# Mutating a nanobody against a fimbrial protein

The target was a fimbrial protein from Enterobacteriaceae: PATLYKTDLVNKTRVEPLKIAFTNCSGVTKATVAAASGAGGGCSGPKTDGDSYSAGLATGFEIWSGVVDTGVMLSCKRPPAAQEVTIADGVGEFPMNSRIVIAKDRNIADVGTGAVTAPVTFTVTYQ

The starting nanobody, numbered sequentially along its chain, was: QVQLQESGGGLVQAGGSLRLSCAASGNISSFNVMGWYRQAPGKEREFVAAIFRVGILFYADSVKGRFTISRDNAKNTVYLQMNSLKPEDTAVYYCASQTLKYWGQGTQVTVSS

The predicted pose of the binder on its target:
Amino acid sequence: PATLYKTDLVNKTRVEPLKIAFTNCSGVTKATVAAASGAGGGCSGPKTDGDSYSAGLATGFEIWSGVVDTGVMLSCKRPPAAQEVTIADGVGEFPMNSRIVIAKDRNIADVGTGAVTAPVTFTVTYQ
Amino acid sequence: QVQLQESGGGLVQAGGSLRLSCAASGNISSFNVMGWYRQAPGKEREFVAAIFRVGILFYADSVKGRFTISRDNAKNTVYLQMNSLKPEDTAVYYCASQTLKYWGQGTQVTVSS
Repeated sequence: PATLYKTDLVNKTRVEPLKIAFTNCSGVTKATVAAASGAGGGCSGPKTDGDSYSAGLATGFEIWSGVVDTGVMLSCKRPPAAQEVTIADGVGEFPMNSRIVIAKDRNIADVGTGAVTAPVTFTVTYQ
Repeated sequence: QVQLQESGGGLVQAGGSLRLSCAASGNISSFNVMGWYRQAPGKEREFVAAIFRVGILFYADSVKGRFTISRDNAKNTVYLQMNSLKPEDTAVYYCASQTLKYWGQGTQVTVSS
């Protein structure tokens, strides 16, 4: 998946898996994970009110816990409750997907060329 | 098989900086995302930062604003620039691919007060 095409943005078809692993968590049976915009970042769109995380060039990244469209979006502007991760035998995983999209309130004609970057901060709480 | 090799660890005083490198080699279908984890003695291995080929970055809250992850795609190398280091950053730092069965061997970072 080296080249991103404008049709990928319009059709929302460029999805990339991401997984955060927890290991050596002896005695812990749960973790909770929340995402928020990181340093230098923000929510997408000119009013900074998008669910996607601004990535520049009129693009944003949606972050999903689980499968896009059926899981839980870790929305930038409207974050859900912290997501639970089950830890079994000291091991757990938090499967996520990212999807690059056109930024909130932008059009494909606004999308620029170049590298895009969206800082996201994860907060992990063990229980 | 994926081969990951960390470098750049060492001893540094609080407030100092270090730059870690992770060279990835082999035929890596999972090179799309790379990350850093750390483990202090007696503690769980924790997520530090991750970078996707397509530019999305992730940081643990504890390192936000102090650490910067970056990658050089031509060299298949990921970097972790660590600034404003604190004694609690002392740990073995591991590089990992995010589809991970595999970890590097680790590089020790020791931050003295």

All structures and binding effects described here came from computation rather than measurement.

## Design 1: p.Ile56Val

With p.Ile56Val, the nanobody was predicted to bind more weakly than the starting design, the initial reference. This CDR2 residue lay against target Phe61 before and after. Valine is one carbon smaller and probably filled the site less well, despite new contacts from binder Tyr37 to target Ala21 and binder Phe52 to target Ser98.

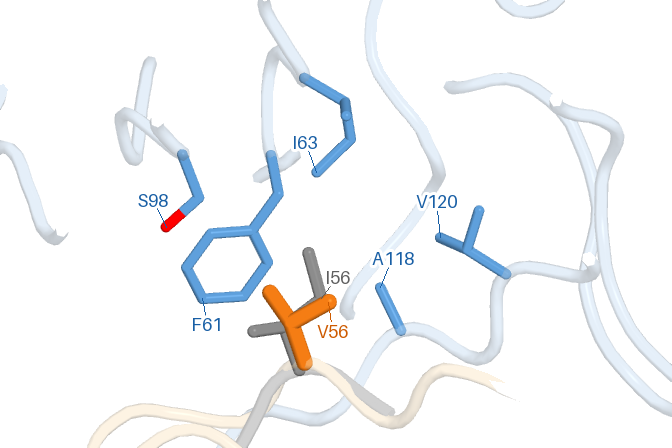
p.Ile56Val near target Phe61 and Ile63, with the old side chain gray, the new one orange and target residues blue. Throughout, dashed lines are the polar contacts of just the one model drawn; the description keeps to bonds found in a majority of the models.

## Design 2: p.Gly55Asp

The p.Gly55Asp variant was expected to bind far more weakly than the reference. Gly55 in CDR2 had made a backbone hydrogen bond with target Ala118, whereas the variant could not be placed reliably. A side chain here may have crowded the paired backbones.

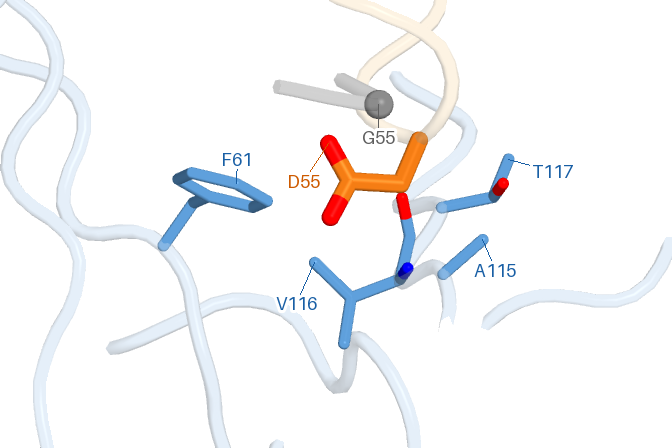
p.Gly55Asp laid onto the reference pose, near target Phe61, Val116 and Thr117.

## Design 3: p.Gly55Thr and p.Ile56Val

When the binder carried p.Gly55Thr and p.Ile56Val, its predicted binding was much weaker. No convincing complex remained in which to follow the contacts with target Ala118 and Phe61. Branched threonine plausibly fitted poorly in glycine's place, although the valine had already been unfavorable alone.

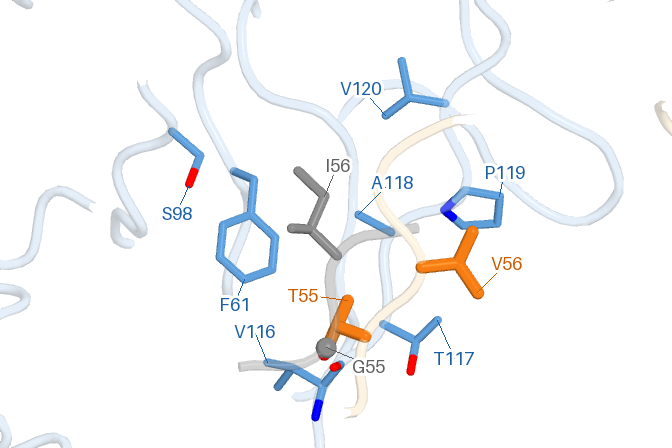
p.Gly55Thr and p.Ile56Val laid onto the reference pose, near target Phe61, Thr117 and Ala118.

## Design 4: p.Val33Gly and p.Gly55Phe

Next came p.Val33Gly with p.Gly55Phe, modelled as a looser binder than the reference. Position 33 in CDR1 made no persistent target contact in either form. Binder Phe55 leaned on target Thr117 in place of glycine's hydrogen bond to Ala118, and the pose shifted.

Binder Val54 left target Glu16 and Phe61, binder Ile56 moved from target Phe61 to Phe122, and framework Phe47 reached target Val124 and Tyr126. The new ring may have displaced CDR2, but neither mutation was tried alone.

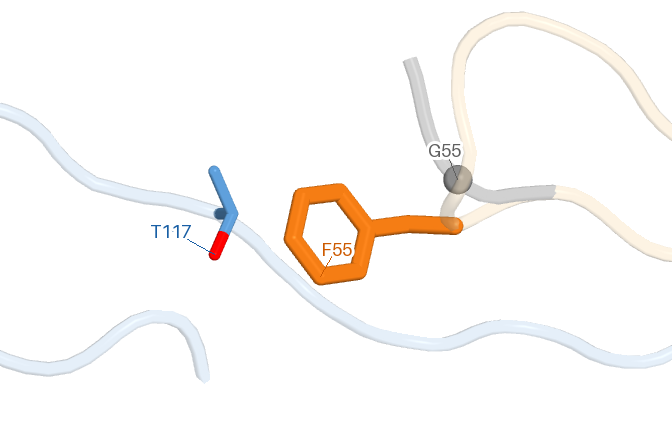
p.Gly55Phe beside target Thr117, with the old binder laid onto the new pose.

## Design 5: p.Tyr59Leu

Owing to p.Tyr59Leu, the predicted interaction was severely undermined. Tyr59 in CDR2 had paired its backbone with target Val120 and Phe122, and the variant had no dependable pose. Leucine offers the same backbone groups, so those bonds did not explain the loss.

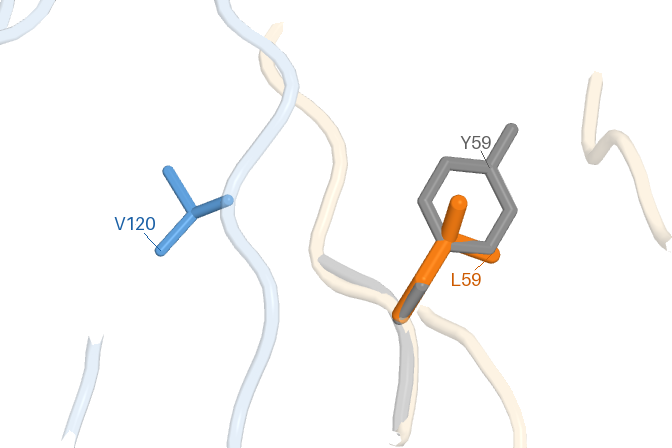
p.Tyr59Leu laid onto the reference pose, beside target Val120.

## Design 6: p.Ile56Leu and p.Leu57Ser

Under p.Ile56Leu and p.Leu57Ser, computed affinity went down. Binder Leu56 kept target Phe61 and added Ile63 and Ala118. Binder Ser57 preserved the backbone bonds to target Ala118 and Val120 but lost leucine's packing against Thr117. Losing that nonpolar cover may have outweighed the new contacts, though the two effects could not be separated.

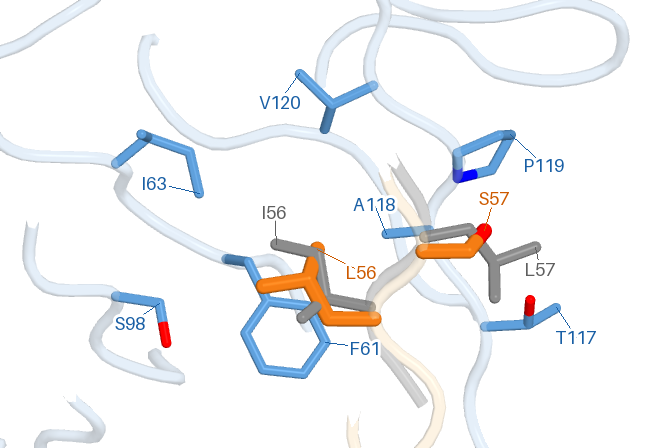
p.Ile56Leu and p.Leu57Ser among target Phe61, Ile63, Thr117, Ala118 and Val120.

## Design 7: p.Tyr59Gln and p.Gln98Glu

With p.Tyr59Gln and p.Gln98Glu, the nanobody was predicted to bind more strongly than the reference. Binder Gln59 retained the backbone bonds to target Val120 and Phe122, while position 98 in CDR3 had no lasting target contact before or after. Elsewhere, binder Phe52 gained packing against target Lys19. The contacts did not reveal which mutation mattered, and both were carried forward in the new reference.

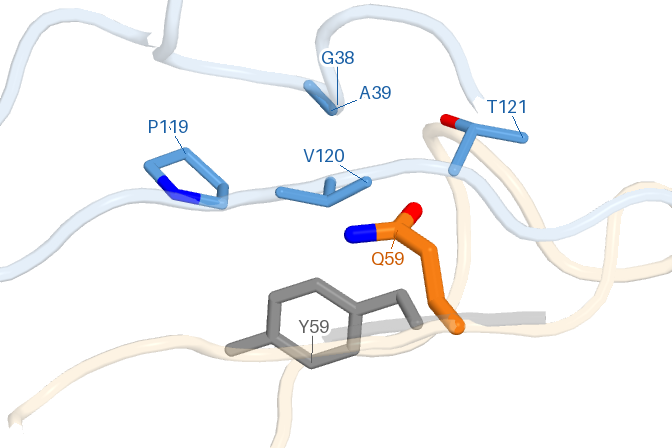
p.Tyr59Gln near target Pro119, Val120 and Thr121.

## Design 8: p.Ile56Val

On this new background, p.Ile56Val was expected to weaken binding greatly. Binder Ile56 had touched target Leu18 and Phe61, but valine reached only Phe61. Binder Phe52 also lost target Lys19 and Ile20, suggesting that isoleucine's extra carbon helped support a shared hydrophobic cluster.

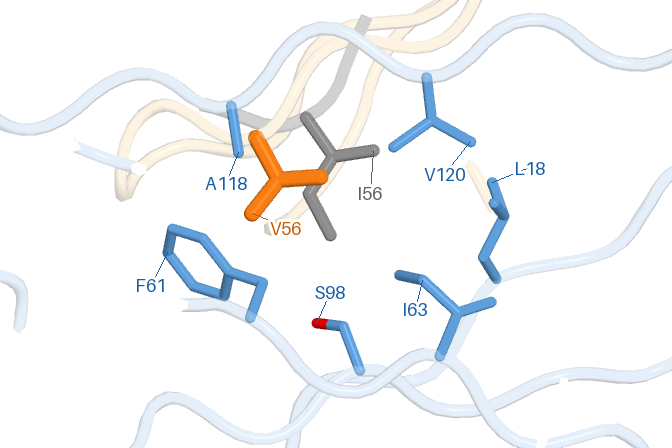
p.Ile56Val among target Leu18, Phe61 and Ile63.

## Design 9: p.Phe52Ile

When p.Phe52Ile was introduced, modelled binding became far weaker. Phe52 in CDR2 had lain across target Leu18, Lys19 and Ile20, and the variant found no credible placement. Isoleucine is also hydrophobic, so the flat ring's shape and reach probably mattered along this strand.

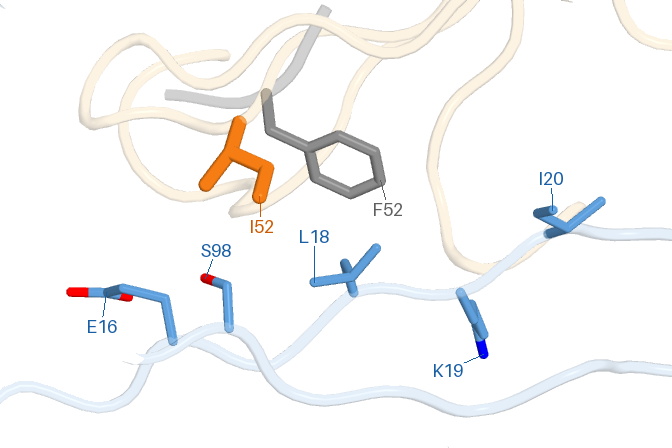
p.Phe52Ile beside target Leu18, Lys19 and Ile20.

## Design 10: p.Phe52Trp

The mutation here was p.Phe52Trp, which gave a much looser predicted binder than the reference. Tryptophan kept target Leu18 but lost Lys19 and Ile20. Binder Val54 also left target Glu16, and binder Ile56 left target Leu18. The larger ring apparently could not settle where phenylalanine had.

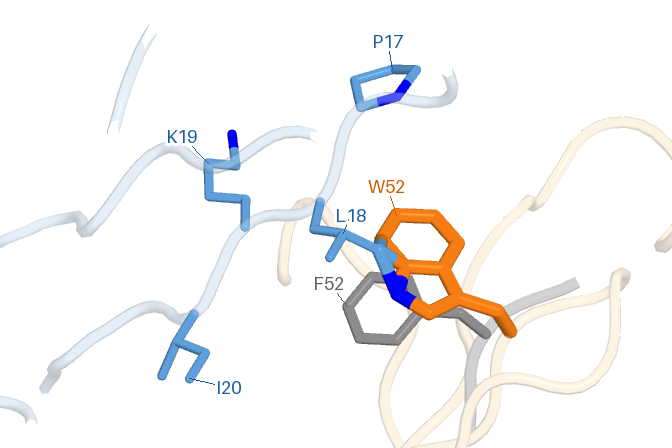
p.Phe52Trp beside target Pro17, Leu18, Lys19 and Ile20.

## Design 11: p.Phe58Tyr

As a result of p.Phe58Tyr, the computed interaction was badly weakened. Phe58 in CDR2 had nestled among target Leu18, Ile20, Ile63, Met96 and Val120, while the variant gave no trustworthy complex. Tyrosine adds only a hydroxyl, but this nonpolar pocket probably offered it neither room nor a hydrogen-bond partner.

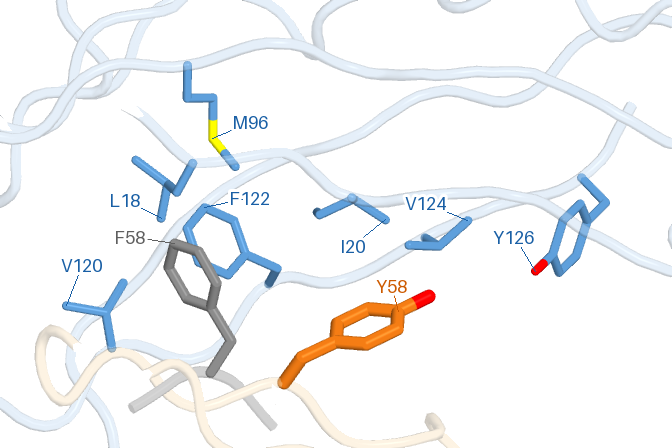
p.Phe58Tyr among target Leu18, Ile20, Met96, Val120 and Phe122.

## Design 12: p.Phe52Tyr and p.Val54Arg

Under p.Phe52Tyr and p.Val54Arg, predicted affinity fell sharply. Binder Phe52 had covered target Leu18 through Ile20, and binder Val54 had touched target Glu16 and Phe61. Arginine might in principle pair with that glutamate, but no reliable pose emerged. Added bulk or polarity at either position could have disturbed the packing.

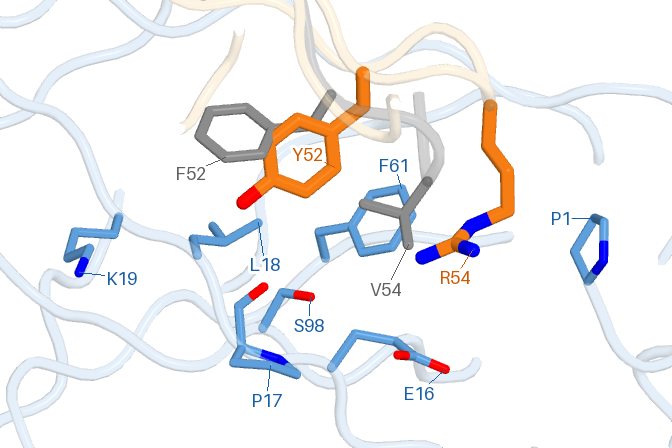
p.Phe52Tyr and p.Val54Arg laid onto the reference pose, near target Glu16, Leu18 and Phe61.

## Design 13: p.Gln59Phe

With p.Gln59Phe, the nanobody was predicted to bind more strongly, and it became the reference, retaining Glu98. The backbone bonds to target Val120 and Phe122 persisted. Framework Phe47 gained target Phe122, while binder Phe58 lost target Leu18. Phenylalanine suits an extended backbone and may have steadied the pairing, but so does tyrosine, and the contacts did not fully explain the preferences here.

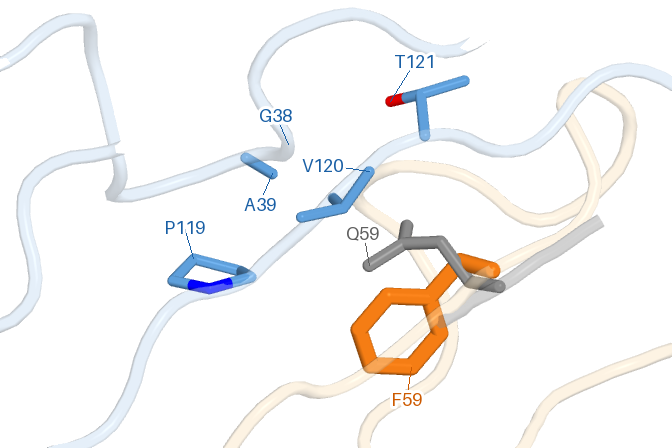
p.Gln59Phe near target Gly38, Ala39, Pro119, Val120 and Thr121.

## Design 14: p.Arg53Phe and p.Phe59Met

The variant combining p.Arg53Phe and p.Phe59Met was expected to bind far less tightly than the reference. Arg53 in CDR2 had only grazed target Pro1, whereas binder Phe59 had paired with target Val120 and Phe122. The variant's placement was uncertain, and the loss could not be assigned to either mutation.

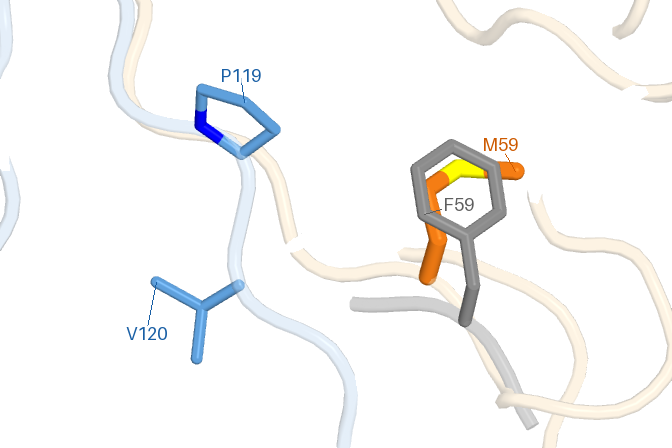
p.Phe59Met beside target Pro119 and Val120.

## Design 15: p.Ala50Asp

When the binder carried p.Ala50Asp, computed binding was much weaker. Ala50 in CDR2 had just brushed target Ile20, and the variant lacked a convincing pose. Aspartate probably brought a poorly solvated charge against this hydrophobic surface, so a light contact did not mean a freely changeable position.

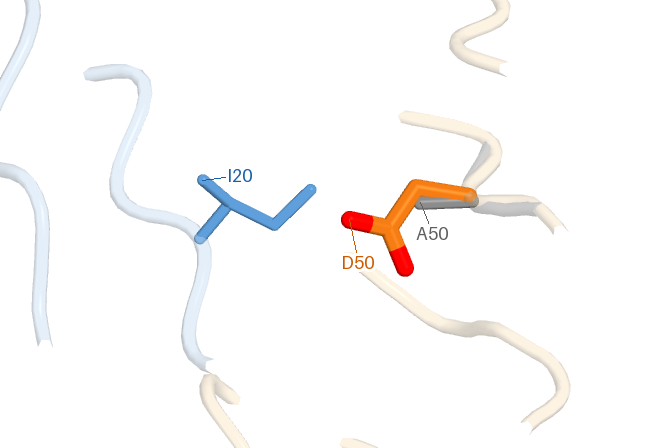
p.Ala50Asp laid onto the reference pose, beside target Ile20.

## Design 16: p.Phe58Gly and p.Phe59Ser

This design paired p.Phe58Gly with p.Phe59Ser and was modelled as a far looser binder. Binder Phe58 had filled the pocket of target Ile20, Ile63, Met96, Val120 and Phe122, beside the backbone bonds of binder Phe59. No dependable complex was found without the two rings. The pair probably emptied the pocket and made the pairing segment more flexible.

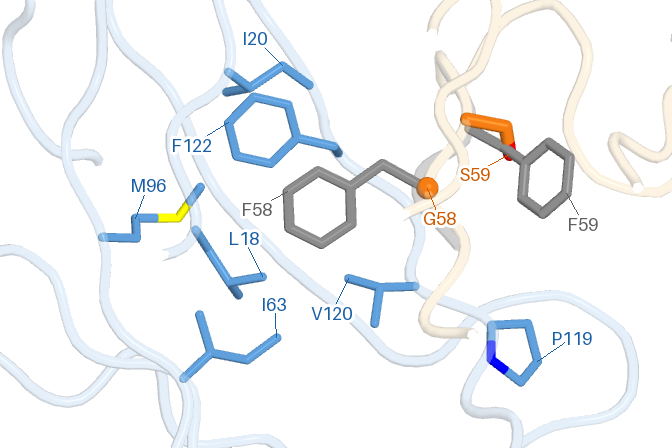
p.Phe58Gly and p.Phe59Ser laid onto the reference pose, among target Ile20, Ile63, Met96, Val120 and Phe122.

## Design 17: p.Phe52Trp

With p.Phe52Trp on the Phe59 background, the predicted interaction was severely undermined. The ring's contacts slid from target Leu18, Lys19 and Ile20 to Glu16, Pro17 and Leu18. Binder Phe47, Ile56 and Phe58 lost target Phe122, Leu18 and Ile20, respectively.

Binder Phe58 regained target Leu18, and framework Asp61 added a backbone bond to target Phe122 and packing against Thr123. These gains apparently could not repay the disruption of the hydrophobic center.

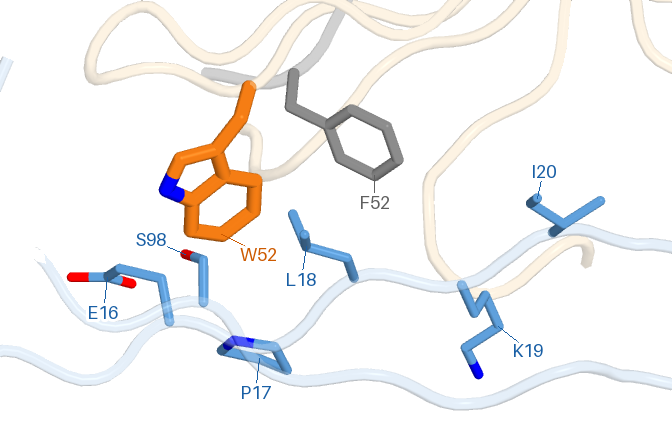
p.Phe52Trp alongside target Glu16 through Ile20.

## Design 18: p.Arg53Leu

Under p.Arg53Leu, computed affinity dropped steeply. Leucine rested against target Pro1, which arginine had only skimmed, and binder Phe58 and Asp61 made the same gains as in design 17. However, binder Phe47 lost target Phe122, and CDR3 residues Thr99 and Leu100 lost target Lys19 and Phe22, respectively. Closer local packing may have come at the expense of the wider fit.

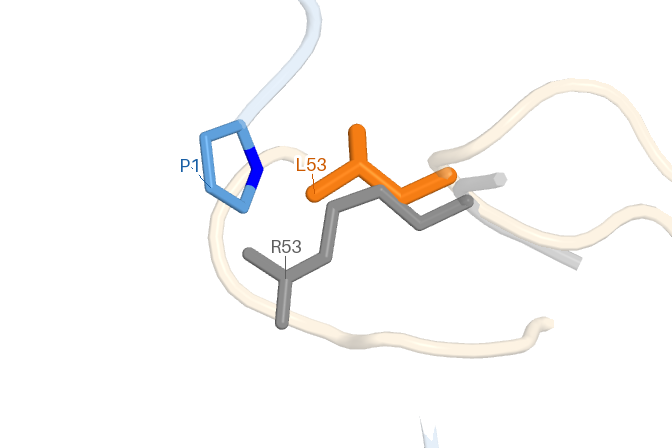
p.Arg53Leu beside target Pro1.

## What this target wants from a binder

The best overall was design 13, which carried p.Tyr59Phe and p.Gln98Glu relative to the start: QVQLQESGGGLVQAGGSLRLSCAASGNISSFNVMGWYRQAPGKEREFVAAIFRVGILFFADSVKGRFTISRDNAKNTVYLQMNSLKPEDTAVYYCASETLKYWGQGTQVTVSS

It was predicted to bind far better than the starting nanobody, with moderate confidence in the modelled interface.

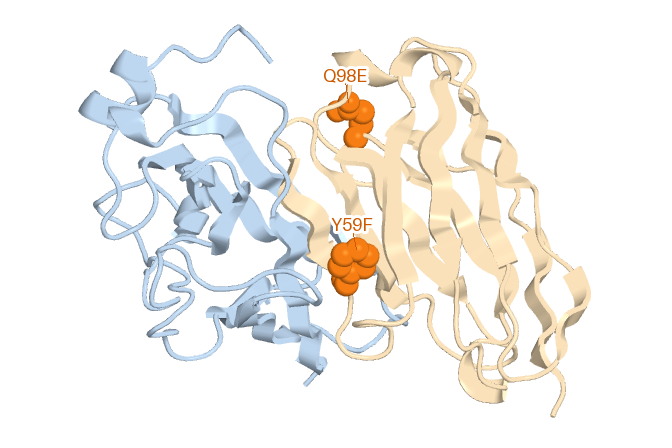
The whole final complex, with the target pale blue, the binder pale orange and the side chains from p.Tyr59Phe and p.Gln98Glu as orange spheres.

The predictions favored a CDR2 that paired its backbone, at positions 55, 57 and 59, with target Ala118, Val120 and Phe122. Glycine was preferred at binder position 55 and phenylalanine at 59, although glutamine also served there alongside Glu98, whose own contribution was never isolated.

Around that pairing, they favored closely fitted hydrophobic side chains on the binder: Phe58 in the nonpolar pocket, Phe52 across target Leu18 through Ile20, and Ile56 against target Leu18, Phe61 and Ile63. Framework Tyr37, Glu44, Arg45, Phe47 and Trp103, with CDR3 Thr99 and Leu100, extended the interface along target Lys19 through Cys25, but were never varied.

The predictions also favored keeping binder Ala50 and Arg53, despite their light contacts. They argued against aspartate at 50, a side chain at 55, shortening 56, a hydroxyl at 58, leucine at 53 or 59, and either a larger ring or a branched side chain at 52.